# Shaping a nanobody against HesB

The starting design is a 122-residue nanobody that the model cannot place with confidence on its target, the Fe-S cluster assembly protein HesB.

HesB sequence: MLTLTENASTIIKTITGSGEESETSGLRISSETSDSPDLSVAAAGGPEPSDQVIEEGGARVFLEENAAVTLDDKVLDAQVDSSGAVQFTLIQQAS

Starting nanobody: EVKLVESGGGLVQPGGSLRLSCAASGFSARILSMAWYRQTPGKQRDLVADIDDDGRTYYGDSVKGRFTISRDNTKNTVYLQMNSLKPEDTAVYYCTAWYMIREHEGTLVYSWGQGTQVTVSS

Structure prediction before any mutation:
Amino acid sequence: MLTLTENASTIIKTITGSGEESETSGLRISSETSDSPDLSVAAAGGPEPSDQVIEEGGARVFLEENAAVTLDDKVLDAQVDSSGAVQFTLIQQAS
Amino acid sequence: EVKLVESGGGLVQPGGSLRLSCAASGFSARILSMAWYRQTPGKQRDLVADIDDDGRTYYGDSVKGRFTISRDNTKNTVYLQMNSLKPEDTAVYYCTAWYMIREHEGTLVYSWGQGTQVTVSS
């Protein structure tokens, strides 16, 4: 199952955890197929009925069924670059 | 490197309307989703509306039914139609985007624009 680094959890919580729905909102990741690297990412107020829900460090990530398969062996990391943008990377879990 | 440029802010009376635009430009990037956030001084930014690359939308409860987000995928531009504006809608509105850098497939980036002021006051 996808795991988050401490940096990723903090940044995702910052991006998605403000406002009126901060207790249920999160980052939703989806894919059209389970074997494609083409991912879609958006903020969401809550999960869809079939989403896998990952809660780590106060961050919520909602994985669409195909994305959950694609990301099952990954770690999501994040860093803020010098321009203030956030860069997320996927790292293979040790297995 | 995607650049986000907001426009369309201004002063409007309560009950009025404004349309915000945000253009995303970047030569080697695929835009996944775009959103509008707003911030009043001393507060955290609030999600106003989000639209993904399939056209799915999400709205914050305080703007639902009054604001409409839309997207022109051919121009990587997002719009926020704001109707029935209230004084509590006064804020700096920021465009945001999630995008993927083509040269570094698998690198996902989240960026903010500079913001545009919306003031609702009689």

All structures and binding changes here are computed, not measured, and reflect how a prediction model rates each design's interface. Residues are numbered sequentially along each chain, without an antibody numbering scheme. Every swap is made in the nanobody, and each design is built on and compared with the running best.

## The CDR loops and their target neighbours

What happens with phenylalanine in place of Tyr58 in CDR2 and isoleucine in place of Val109 in CDR3? Neither old residue has contacts that can be trusted. Predicted affinity is higher, and this design becomes the running best. Phe58 rests on the target's Ala44 and Gly45, and Ile109 on its Gln87. Both swaps add hydrophobic character, which may help the nanobody settle, but this design cannot separate their effects.

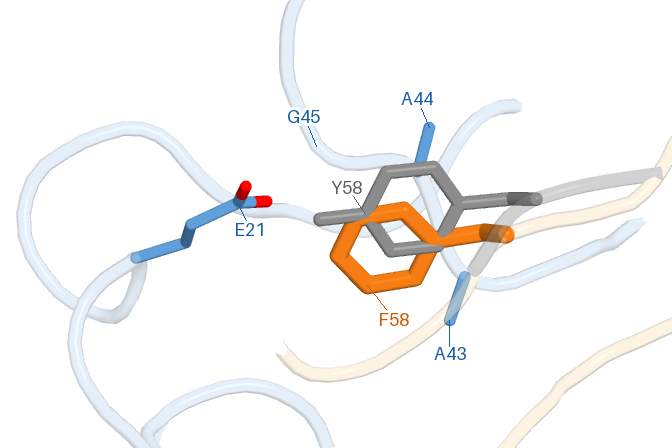
Phenylalanine in place of Tyr58, with the old side chain gray, the new one orange, and target Glu21, Ala43, Ala44 and Gly45 blue. In every panel, a dashed line is a polar contact in that particular model; only those that persist from model to model count as bonds in the text.

Does glycine in place of Ser28 matter? This CDR1 serine has no consistent contact with HesB. The design ranks about the same and is set aside. Glycine finds no partner either, which probably explains the result, although the binder's Asp50 loses its packing on target Ala43.

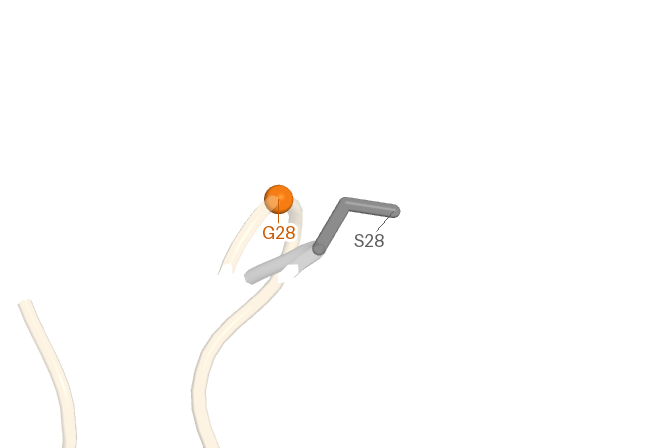
Glycine in place of Ser28, with no target residue near enough to draw.

What about serine in place of Met100 and proline in place of Glu105, both in CDR3? The old residues only graze target Leu39 and Pro37, respectively. The design comes out ahead in the prediction, and both swaps are kept. Ser100 has no lasting contact, and Pro105 brushes target Asp38. Elsewhere, the binder's Tyr37 gains packing on target Ile15, while its Leu108 stops packing on target Phe88. Proline restricts the backbone, so a change in loop shape is plausible, but the direct contacts explain little.

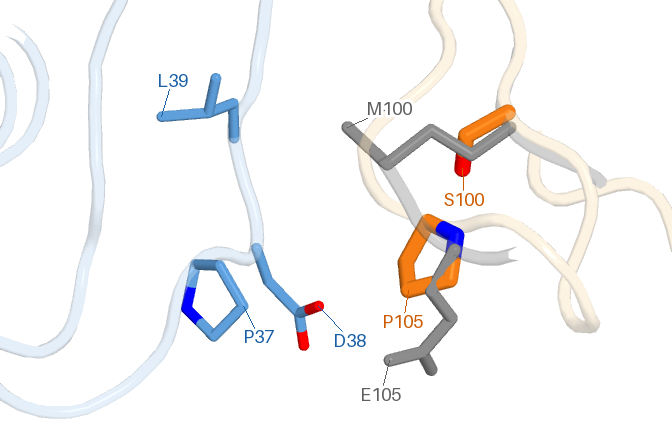
Proline in place of Glu105 and serine in place of Met100, beside target Pro37, Asp38 and Leu39.

## Aromatic contacts at target Ile15 and Ala44

How does phenylalanine in place of Tyr110 fare? This CDR3 tyrosine lies against Ile15, in a target helix, and forms a backbone hydrogen bond with Val86, in a target strand. The design ranks better and becomes the running best. Phe110 keeps both contacts. Only a hydroxyl has gone, suggesting that this hydrophobic spot prefers a ring with no polar group to accommodate.

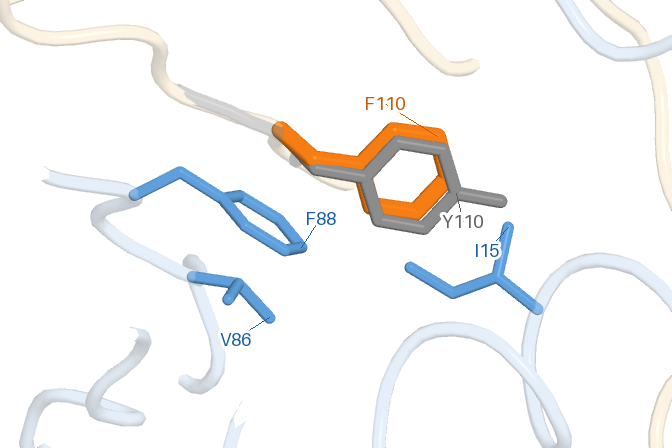
Phenylalanine in place of Tyr110, with target Ile15, Val86 and Phe88.

What does a hydroxyl do in CDR2, with tyrosine back in place of Phe58? The phenylalanine sits on target Ala44 and Gly45. Predicted affinity is essentially unchanged, and Phe58 stays. Tyrosine covers the same residues, and a close approach of like charges between binder Asp61 and target Glu21 disappears. This patch seems to accept either ring.

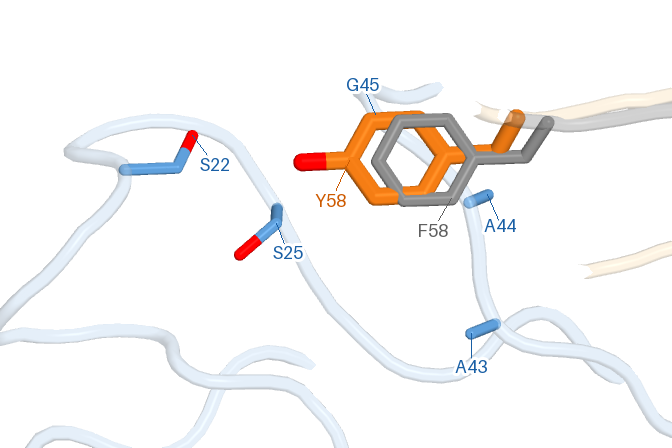
Tyrosine in place of Phe58, near target Ser22, Ser25, Ala43, Ala44 and Gly45.

What follows from valine in place of Ile109 and tyrosine in place of Phe110? Ile109 leans on target Gln87, while Phe110 meets target Ile15 and the Val86 backbone. Predicted affinity is lower, so the running best stands. The restored residues make the same contacts, but the binder's Thr107 comes away from target Gln87. The returning hydroxyl probably contributes, given the earlier single swap at 110; the smaller valine's share is unknown.

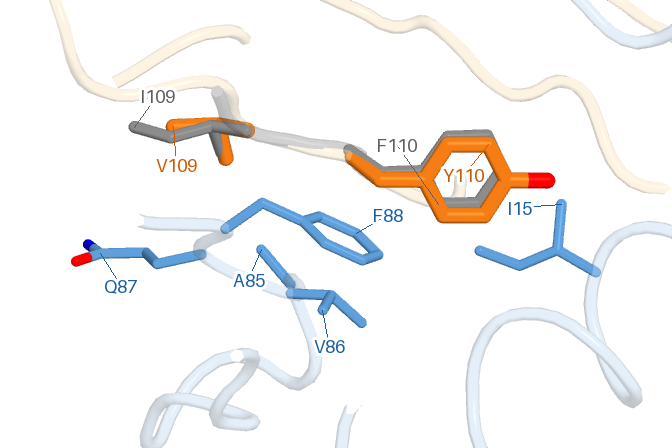
Tyrosine in place of Phe110 and valine in place of Ile109, with target Ile15, Ala85, Val86, Gln87 and Phe88.

How does a larger ring do, with tryptophan in place of Phe110, the partner of target Ile15 and Val86? The design is less likely to bind, by the model, and is dropped. Trp110 preserves the packing and the backbone bond, and also packs against target Val86. Extra contact is no guarantee of a gain: the indole's bulk or its polar NH may suit this spot less well than a plain phenyl ring.

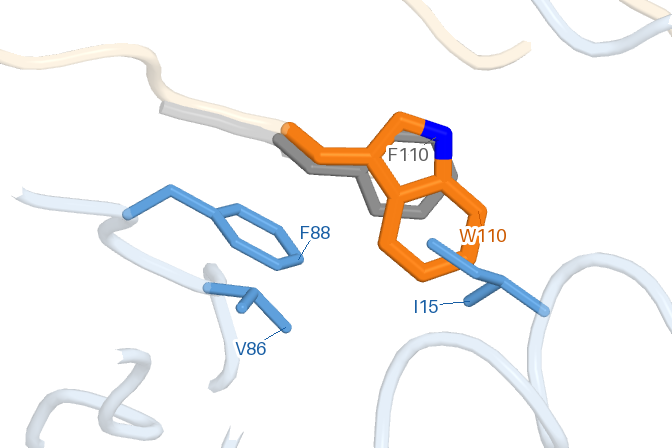
Tryptophan in place of Phe110, with target Ile15, Val86 and Phe88.

## CDR1 and CDR3 around target Val41

What is the effect of methionine in place of Trp98 and asparagine in place of Ile109? In CDR3, Trp98 lies across the target's Leu27, Val41 and Phe88, and Ile109 touches its Gln87. The design ranks far worse and is discarded. The model can no longer place the nanobody reliably. Methionine lacks the broad face that covers those hydrophobic strand residues, and asparagine makes a nonpolar position polar, so either swap could be responsible.

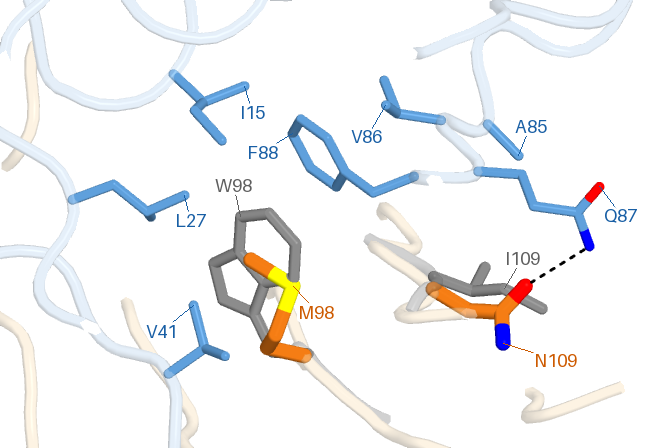
Methionine in place of Trp98 and asparagine in place of Ile109, amid target Ile15, Leu27, Val41, Ala85, Val86, Gln87 and Phe88.

How does CDR1 respond to aspartate in place of Leu32 and methionine in place of Ser33? Leu32 skims target Leu39, Ser40 and Val41, while Ser33 hydrogen-bonds to the target's Val41 backbone and sits against its Ala42. Predicted affinity is much lower, and neither swap is kept. No dependable pose emerges. Methionine cannot replace the serine hydroxyl's bond, and a charge near hydrophobic residues may add to the cost.

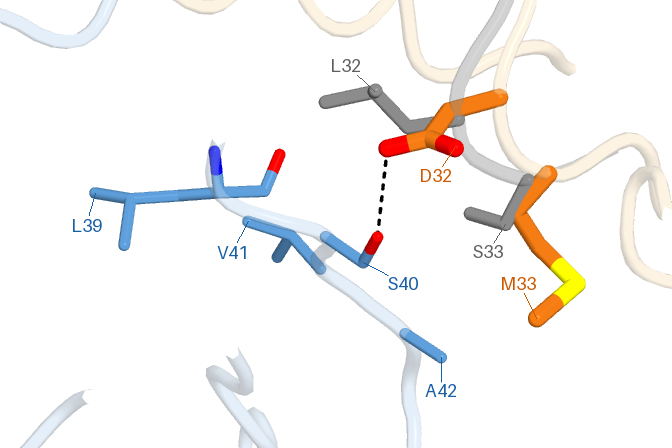
Aspartate in place of Leu32 and methionine in place of Ser33, along target Leu39, Ser40, Val41 and Ala42.

What comes of lysine in place of Arg30 together with isoleucine in place of Phe110? Arg30, in CDR1, forms a salt bridge with target Asp38, and Phe110 contacts target Ile15 and Val86. This design falls far behind in the prediction and is dropped. Its position on HesB is uncertain. Lysine keeps the charge but changes its geometry, while isoleucine trades a flat ring for a branched chain. Shape may therefore matter at either site, or both.

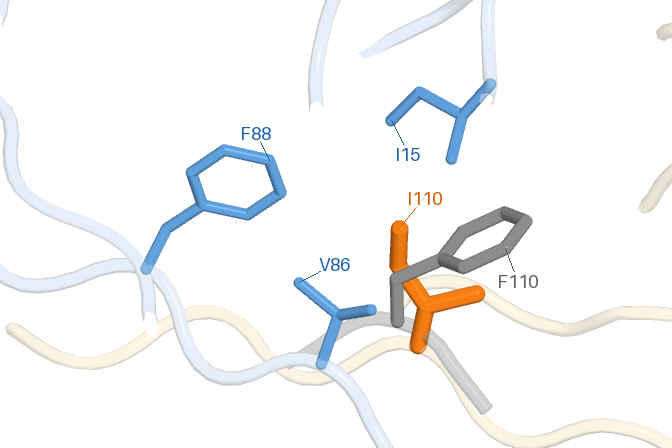
Isoleucine in place of Phe110, with target Ile15, Val86 and Phe88.

And tyrosine in place of Ser33, on its own? The serine tucks against target Ala42 and bonds to the backbone of target Val41. By the model, the design is far less likely to bind, so serine stays. No convincing arrangement of the complex remains. Tyrosine also has a hydroxyl, but carries it at the end of a large ring, which probably cannot fit so close to the target strand.

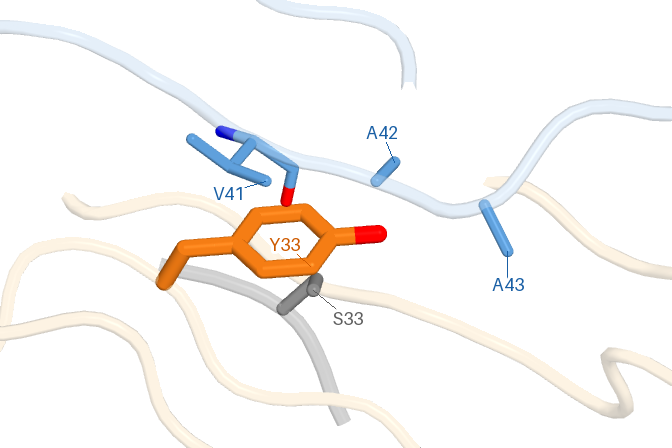
Tyrosine in place of Ser33, beside target Val41, Ala42 and Ala43.

How do asparagine in place of Ser33 and arginine in place of Leu108 compare? Ser33 engages target Val41 and Ala42; Leu108, in CDR3, touches that same valine and shares a backbone hydrogen bond with target Phe88. The design ranks much worse, leaving the running best unchanged. The model finds no secure placement. Even asparagine may be too large at 33, or arginine may bring an unwelcome charge to a hydrophobic surface.

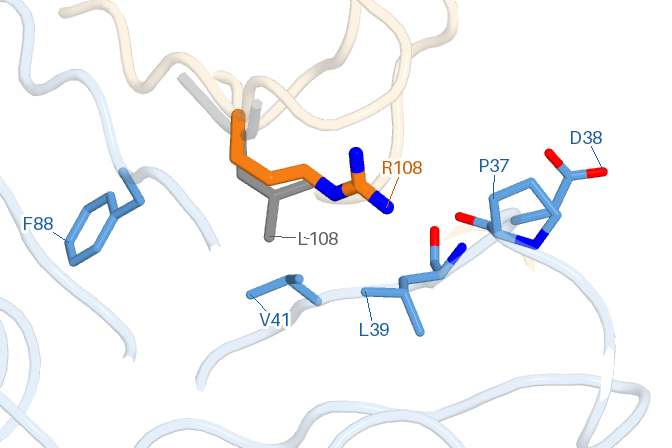
Arginine in place of Leu108, laid onto the earlier design's pose, with target Pro37, Asp38, Leu39, Val41 and Phe88.

## The target strand from Val86 to Leu90 and its surroundings

What does asparagine in place of Gly106 do? This CDR3 glycine hydrogen-bonds to target Leu90, backbone to backbone. Predicted affinity is higher, and the swap is carried forward. The bond persists, and the binder's Leu32 now packs against target Val41, while its Thr107 leaves target Gln87. Asparagine is less flexible than glycine and may steady the loop, though the contacts give no clear explanation.

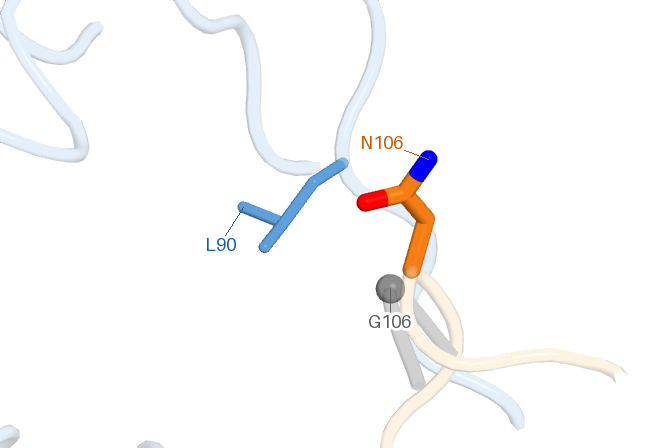
Asparagine in place of Gly106, next to target Leu90.

What if glycine in place of Ser28 is paired with leucine in place of His104, in CDR3? Neither old residue touches HesB consistently. The design ranks better and takes over as the running best. The new residues make no steady contact either, but the binder's Thr107 and Leu108 gain packing on target Gln87 and Val41, respectively. The effect seems indirect. Gly28 alone made little difference earlier, which hints at Leu104, but that was in a different background.

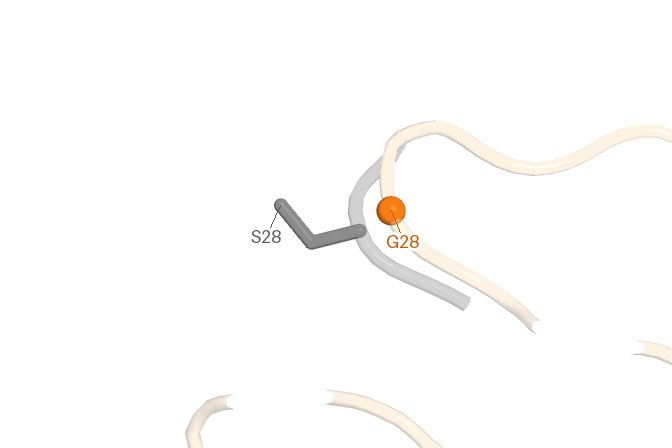
Glycine in place of Ser28, with no target residue close enough to show.

Where do arginine in place of Trp98 and glutamine in place of Thr107 lead? Trp98 now spans the target's Ile15, Leu27, Val41 and Phe88, and Thr107 rests on its Gln87. Predicted affinity is far lower, and both swaps are discarded. The pose becomes unreliable. A charge in the hydrophobic cluster is a likely cause, although a contribution from glutamine cannot be excluded.

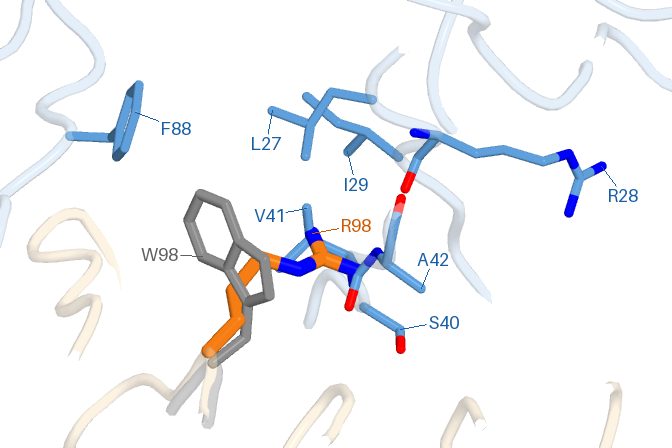
Arginine in place of Trp98, laid onto the earlier design's pose, with target Leu27, Arg28, Ile29, Ser40, Val41, Ala42 and Phe88.

What about threonine in place of Phe58 with methionine in place of Trp98? Phe58 covers target Ala44 and Gly45, and Trp98 covers the cluster just described. The design comes out far behind in the prediction and is not kept. Thr58 reaches only target Ala44, and Met98 holds target Val41 and Phe88 but loses Ile15 and Leu27. The binder's Leu47 and Asp50 pick up packing on target Ala43 and Ala42, while its Asp54 nears the like-charged target Glu32. Reduced coverage by the smaller side chains plausibly explains the drop, without showing which swap costs more.

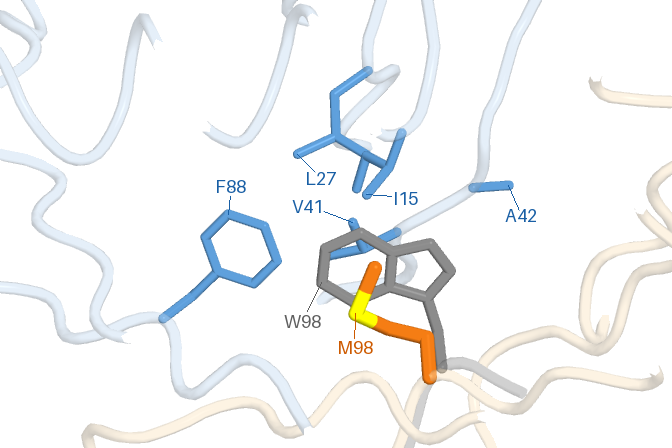
Methionine in place of Trp98, with target Ile15, Leu27, Val41, Ala42 and Phe88.

How does a design fare with aspartate in place of Asn106 and leucine in place of Thr107? Asn106 makes the backbone bond to target Leu90, and Thr107 lies against target Gln87. The prediction is about level, so the running best stays. Both contacts survive, Asp106 adds packing on target Leu90, and the binder's Phe110 adds packing on target Val86. A stretch held through its backbone may leave some freedom in these side chains.

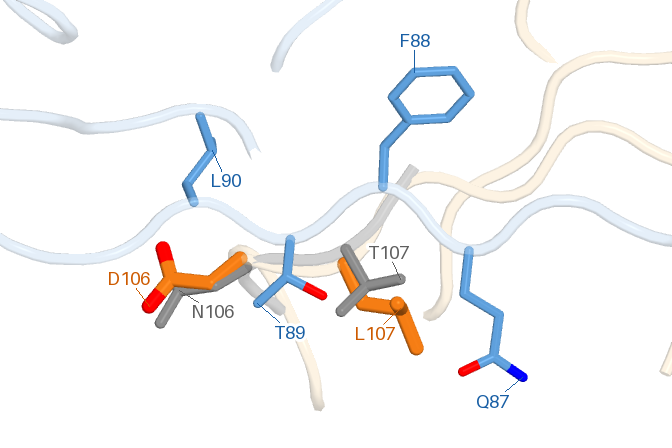
Aspartate in place of Asn106 and leucine in place of Thr107, along target Gln87, Phe88, Thr89 and Leu90.

## The whole interface

The best design overall is the one that adds Gly28 and Leu104 to the earlier Phe58, Ser100, Pro105, Asn106, Ile109 and Phe110. It ranks far better than the start, and its interface is predicted with confidence.

Its sequence: EVKLVESGGGLVQPGGSLRLSCAASGFGARILSMAWYRQTPGKQRDLVADIDDDGRTFYGDSVKGRFTISRDNTKNTVYLQMNSLKPEDTAVYYCTAWYSIRELPNTLIFSWGQGTQVTVSS

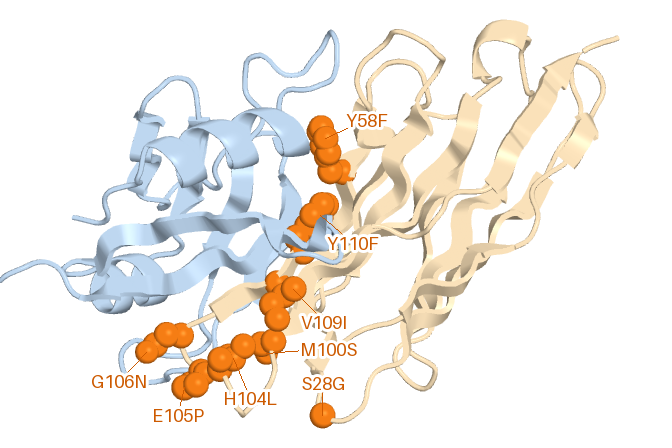
The final complex, with HesB pale blue, the nanobody pale orange, and side chains that differ from the start as orange spheres.

The predictions favor a CDR3 that runs alongside a target strand, with binder positions 106, 108 and 110 bonding backbone to backbone with target Leu90, Phe88 and Val86. Hydrophobic side chains complete this core: Trp98 over the target's Ile15, Leu27, Val41 and Phe88, Leu108 on its Val41, and Phe110 on its Ile15. Phenylalanine is preferred to both tyrosine and tryptophan at 110, and asparagine to glycine at 106.

Around the core, they favor a small serine at 33 to reach the target's Val41 backbone, and accept either phenylalanine or tyrosine at 58. The binder's framework residues Tyr37 and Arg45 add hydrogen bonds to target Ile15 and Ser18, while its Asp53 bonds to target Ser40 and its Asp50 rests on target Ala43. Like charges remain close between binder Arg56 and target Arg28, and between binder Asp61 and target Glu21; no swap tests either position.

The clearest thing to avoid, by the model, is bulk at 33. Paired swaps also argue, less directly, against giving up the rings at 98 and 110 or putting charges at 32, 98 and 108, which face the target's hydrophobic surface.